# Tuning a minibinder against a DUF4304 protein

The target is a DUF4304 domain-containing protein from Neobacillus notoginsengisoli: MTQLFHRTPKILVNRILKQGLTYRGRIFSLFNHEETIMANRVIDKYRPNHINLKRSKCVFFTFKRDFINMGWLEPDPVPFSGLFVDSDCLDQSKLWVFSLNLSTVITQLKQCDVKDEDLKGFAESYWNTRFPFEYYVQNYKAIEERWLKAFEKYSNTINPNYYPEVLYFGEVPGQYLQLFSPDS

The starting binder is an 89-residue minibinder: PSARVKELVKEAFEVIADWKKYLVEDVDLDNPDDLAAFDKAGDDLADLLDELLDLATNDENIKAMEKVLKRMNKVFDQYVRKVEAPKAR

Backbone model:
Amino acid sequence: MTQLFHRTPKILVNRILKQGLTYRGRIFSLFNHEETIMANRVIDKYRPNHINLKRSKCVFFTFKRDFINMGWLEPDPVPFSGLFVDSDCLDQSKLWVFSLNLSTVITQLKQCDVKDEDLKGFAESYWNTRFPFEYYVQNYKAIEERWLKAFEKYSNTINPNYYPEVLYFGEVPGQYLQLFSPDS
Amino acid sequence: PSARVKELVKEAFEVIADWKKYLVEDVDLDNPDDLAAFDKAGDDLADLLDELLDLATNDENIKAMEKVLKRMNKVFDQYVRKVEAPKAR
């Protein structure tokens, strides 16, 4: 039983609680930073042919509540809130863990105008080092070492802030979602 | 991508940024009509941004990108007129 956290604009909370959390709520993608939107497109472009998933068509979660209160890369101009779900409520066959470090490197390099072709290795590594959620929970230390090696070729520093990101390739009914208290 | 393609992408994201500003400055979160209008414009802009970014792969698509951006501006202009009309009355 693991809590998974999702960051969303406050204006969307009541809609999500009523209708559920889905990638088909296209308005949600517009609250991502431009470089994140562009990075998702690179990651999907270099998806190996045998993989039927798309990073642009999933629900994102984190294991850490404190990501709800942070703007990733740049300050967010709108108020945000947090939702959480018990992972046991989700279809485990659709629940995957990816390296946030690899997606972050791609995002940062897109900010620096690096060509899509030069990001291919990172994107392929991102896909090829994904794990089923249950396998990750049981083996996360060994998986962390694999992820560090996957981009070591392109980095002169050990990344001290290892973070998984959880992608759900389905829809989450609103009845499974709970809102964070602003006073907690 | 050429300078013109990059310029069109930047302009598209500027429309999105302008639309987001209404959430902070003008949308009444307790007014369902304001929320519905904001949501409708957002859904339309998201679809158009996806279309524009799909086209942003080469210079052969510049004319098509310009049409999509014109449609994005139209969606935003229609939203602004709808929101500002109630305030004037």

The site is largely helical. Binder helix 1 lays F13 against target E34 and I37, and W19 against target I27, L30 and F31. Helix 2 pairs acidic side chains with target R15, R26 and R41.

All structures and binding outcomes here are computed predictions, not assay results. Each round mutates the parent sequence, meaning the best design so far.

## The aromatic residues of helix 1

If the binder is given W19Y, it will likely bind about as well as before. The smaller ring still rests on target L30 but no longer reaches I27 or F31, suggesting some slack here. The parent sequence stays.

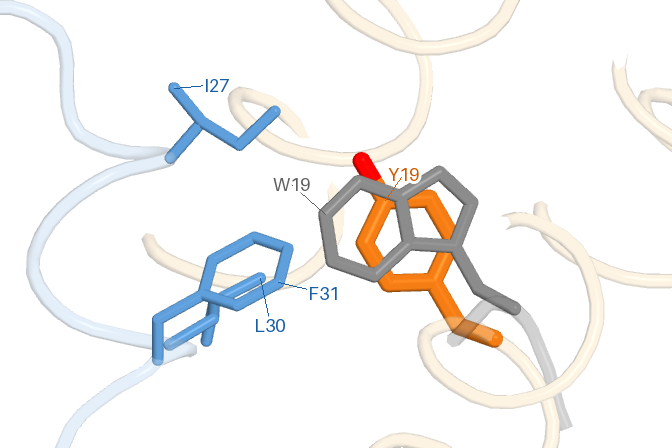
W19Y beside target I27, L30 and F31, with the old side chain gray, the new one orange and target residues blue. The close-ups each come from a single predicted structure, whose polar contacts are dashed; the description keeps to bonds found in a majority of the models.

The next variant combines F13T, D43S and D50S, and its predicted binding is weaker. It gives up the helix 1 ring at position 13 and two helix 2 charges: D43, paired with target R15, and D50, which grazes target R26 and R41. No reliable pose emerges, and the blame cannot be divided.

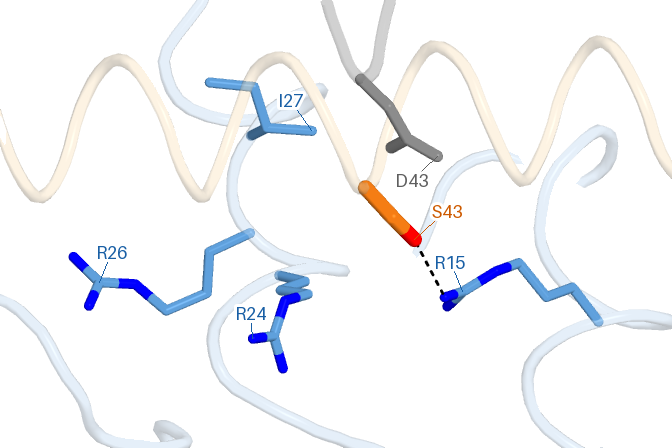
D43S with target R15, R24, R26 and I27.

In terms of predicted binding, F13Y, V27F and D39W together are a step backward. Y13 keeps the old packing, while F27, in the loop, makes no lasting contact. W39 trades a salt bridge to target R15 for packing on I11, L12, R15 and I27. Binder F38 and L53 lose touch with target I27 and M38 respectively, so the added bulk may unsettle the fit.

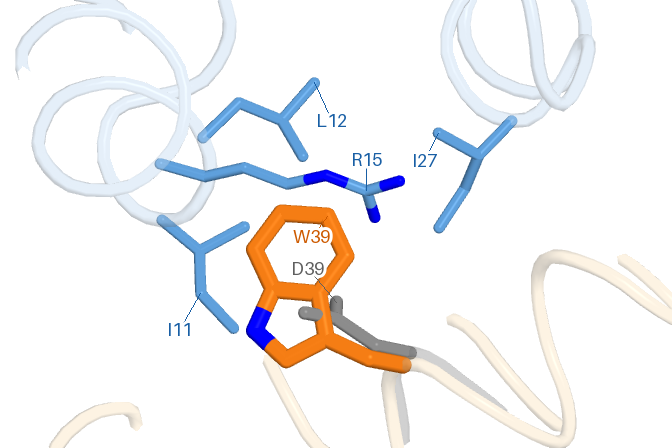
D39W with target I11, L12, R15 and I27.

On this prediction, F13L alone would make binding weaker. No dependable pose is found. Leucine is still hydrophobic, so the surface at target E34 and I37 probably needs phenylalanine's broad, flat ring. None of these variants is kept.

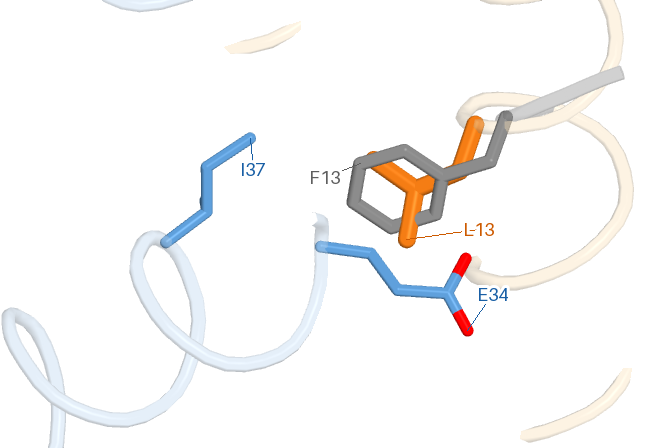
F13L with target E34 and I37.

## Helix 2 and its neighbors

With D30E, L35E and D47N, the binder likely ranks above the parent sequence. In the loop, E30 just reaches target N14. On helix 2, position 35 switches from packing on target I11 to packing and a salt bridge with R15, while N47 gives up the salt bridge to target R26. Acid beside arginine makes chemical sense, but no single mutation can take the credit. All three are carried forward.

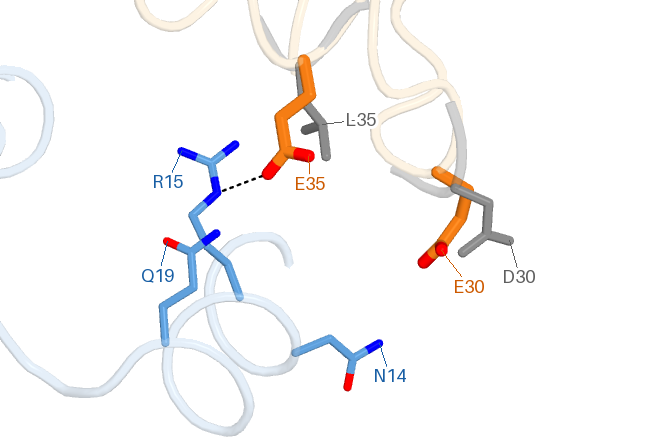
L35E and D30E with target N14, R15 and Q19, the old binder overlaid on the new pose.

If the binder is given L53I, it will likely bind far worse. Isoleucine still packs on target M38 and R41, yet binder F13 loses target M38 and binder E35 loses target R15, while binder L23 gains target V78. Branching closer to the backbone may shift how the whole binder sits. L53 stays.

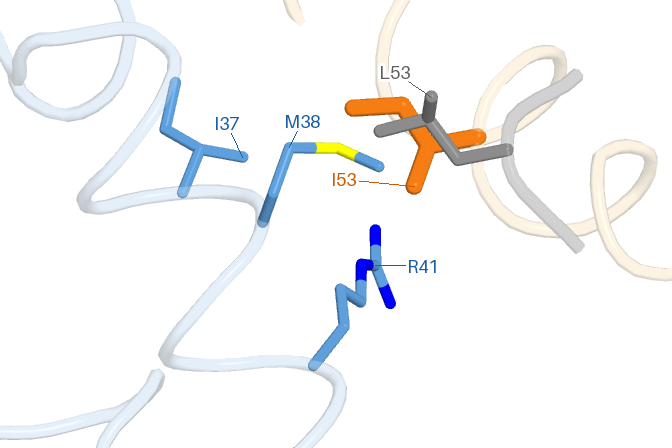
L53I with target I37, M38 and R41.

For the variant with F13R, W19V and D43L, computed binding is much weaker, and it is dropped. In the parent sequence, F13 covers target E34, I37 and M38, W19 covers the patch around target L30, and D43 hydrogen-bonds to the backbone of target R26. Removing both rings and that acceptor leaves no trustworthy pose, consistent with the earlier sensitivity at position 13.

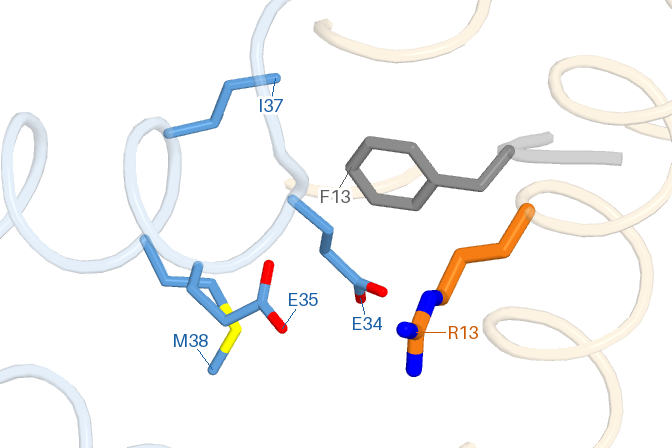
F13R with target E34, E35, I37 and M38.

In terms of predicted binding, E30D, A46K and A64E are neither a gain nor a loss. D30 falls short of target N14, and position 64, on helix 3, remains out of contact. K46 keeps alanine's packing on target L30 but not on R26, which also loses a salt bridge from binder D50. These losses appear tolerable, and the parent sequence stands.

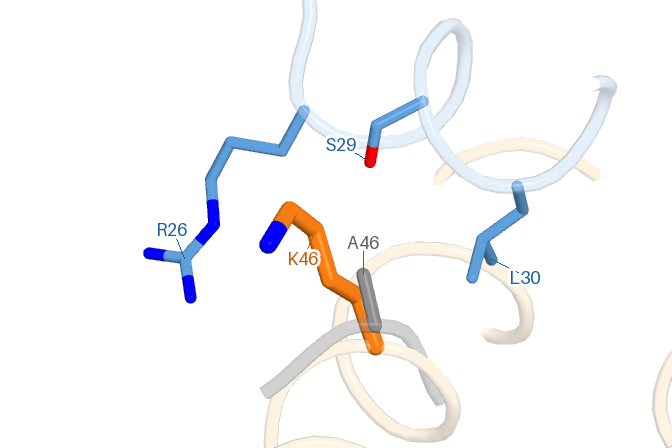
A46K with target R26, S29 and L30.

On this prediction, E35G would make little difference to binding. Glycine gives up the packing and salt bridge with target R15. Binder F13 also loses target M38, while binder E30 gains a hydrogen bond to target N14. The salt bridge from position 35 therefore looks dispensable, a caution against crediting it for the earlier gain. E35 remains.

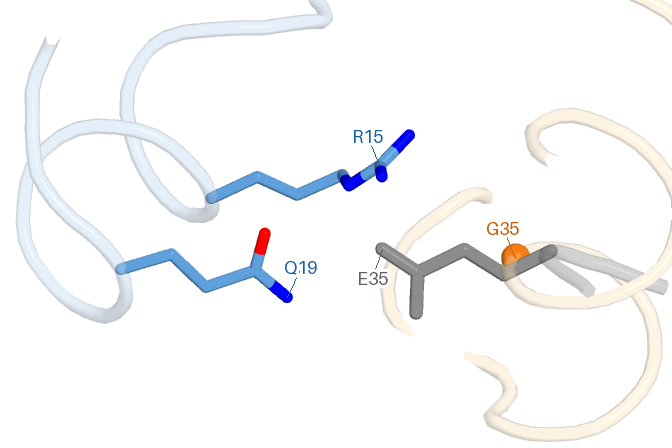
E35G with target R15 and Q19.

## Helix 3 and the edges of the site

With P86I, the binder likely ranks above the parent sequence, and the mutation is kept. Neither residue has a steady target contact from this spot near the end of helix 3. Elsewhere, hydrogen bonds appear from binder E30 to target N14 and from the backbone of binder A46 to target R26. Removing proline may steady the helix, but the contacts offer no direct explanation.

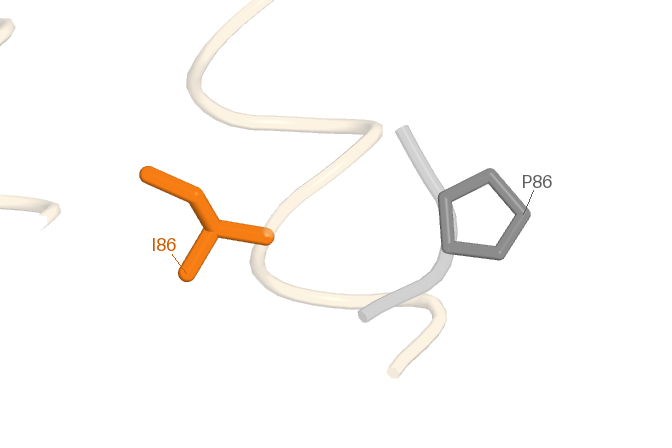
P86I, with the old binder overlaid on the new pose and no target residue near enough to draw.

If the binder is given D54N, it will likely bind no differently. On helix 2, the salt bridge to target R41 becomes a hydrogen bond, so a neutral polar partner seems sufficient here. D54 stays.

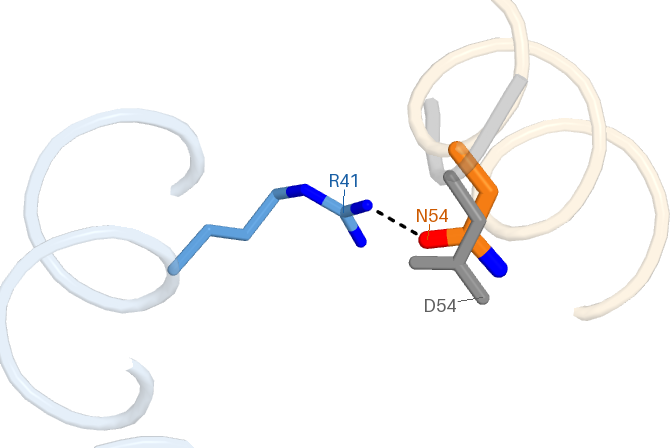
D54N with target R41.

The variant with E30D, A46V and I62V has predicted binding on par with the parent sequence, which stands. D30 loses the hydrogen bond to target N14. V46 still packs on target R26 and L30 but lacks the backbone hydrogen bond, and binder W19 loses target I27. Position 62, on helix 3, stays out of contact.

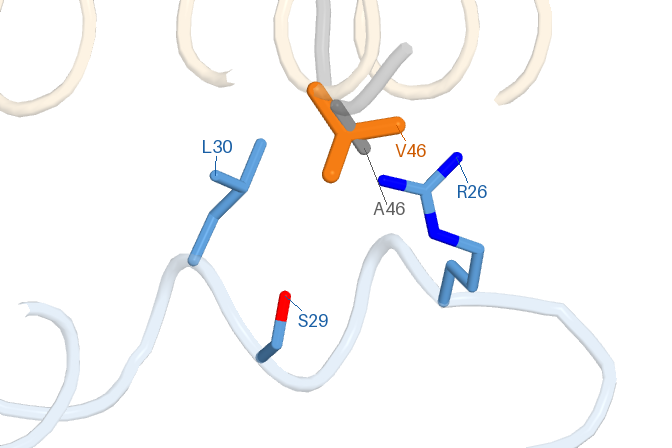
A46V with target R26, S29 and L30.

In terms of predicted binding, T57E is an improvement. Threonine, at the end of helix 2, has no steady contact, whereas the longer, negatively charged glutamate forms a salt bridge with target R41. That pairing plausibly explains the gain, and E57 joins the parent sequence.

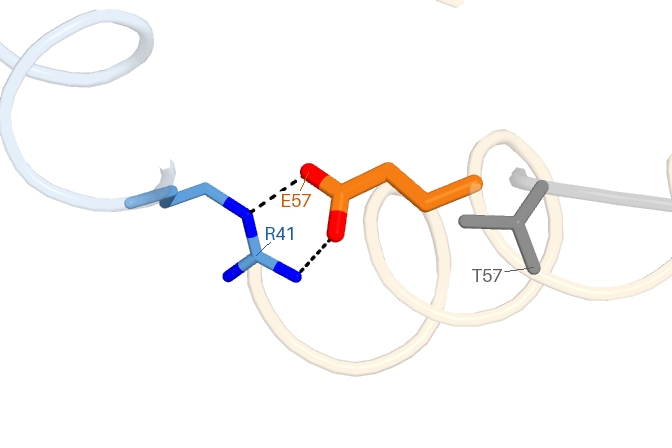
T57E with target R41.

On this prediction, K6A, K10A and A46V would make binding far weaker. On helix 1, K6 loses a salt bridge to target D113, K10 has no steady contact to lose, and K20 slips off target P77. V46 again keeps its packing without the backbone hydrogen bond. Since A46V is tolerated in the earlier combination, suspicion falls on losing the lysines, though neither is tested alone. The variant is dropped.

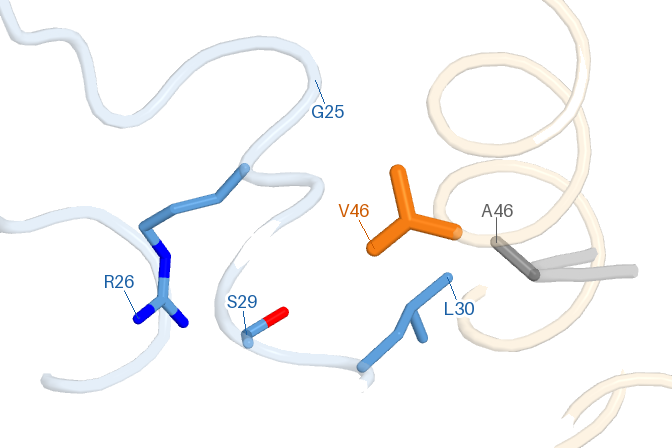
A46V with target G25, R26, S29 and L30.

With A41S, K70E and R81E, the binder likely ranks alongside the parent sequence, which is retained. These positions, on helices 2 and 3, make no steady target contact before or after. Elsewhere, binder E57 switches from target R41 to K45, binder A46 loses its hydrogen bond, and binder V24 and F38 gain packing on target P79 and L12 respectively. The shifts may offset one another.

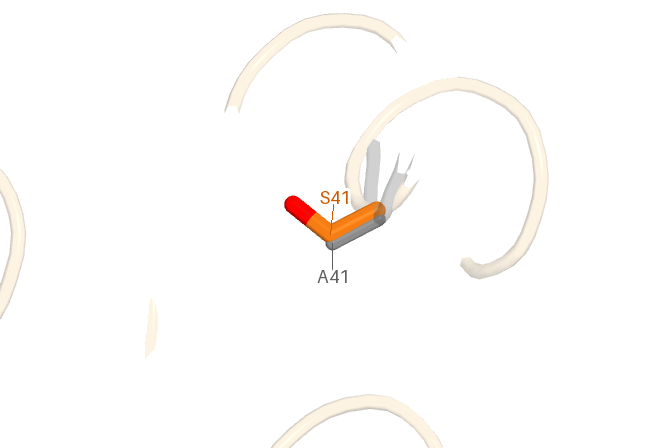
A41S, with no target residue near enough to draw.

## The interface as a whole

The best design carries D30E, L35E, D47N, T57E and P86I. It is predicted to bind far better than the start, with a confidently modelled interface: PSARVKELVKEAFEVIADWKKYLVEDVDLENPDDEAAFDKAGDDLANLLDELLDLAENDENIKAMEKVLKRMNKVFDQYVRKVEAIKAR

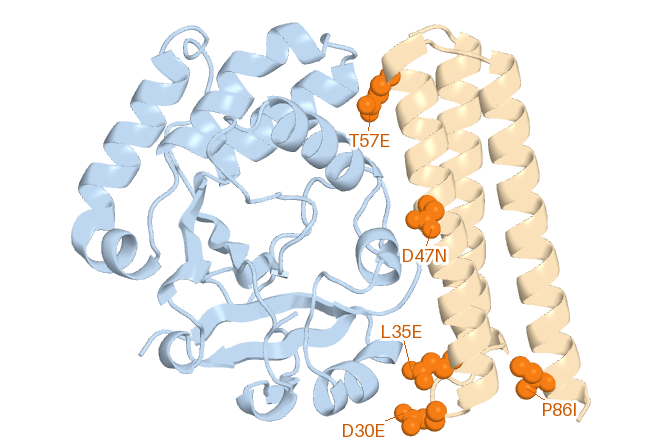
The final complex, with the target pale blue, the binder pale orange and side chains that differ from the start as orange spheres.

The predictions favor a hydrophobic core with precise shapes: phenylalanine at binder position 13 against target E34, I37 and M38, and leucine at 53 against target M38 and R41. Position 19 accepts tryptophan or tyrosine over target L30, with binder I16, L23 and F38 filling out the nonpolar face.

Around that core, they favor acidic or polar partners for the target's arginines: D39 for R15, N47 and D50 for R26, and D50, D54 and especially E57 for R41. Binder K6, facing target D113, appears worth keeping, and isoleucine is preferred to proline at 86. Positions 30, 35, 46 and 54 show some freedom. The predictions argue against replacing F13 or putting isoleucine at 53 and, less certainly, against adding bulk at 39 or removing K6 and K10 together.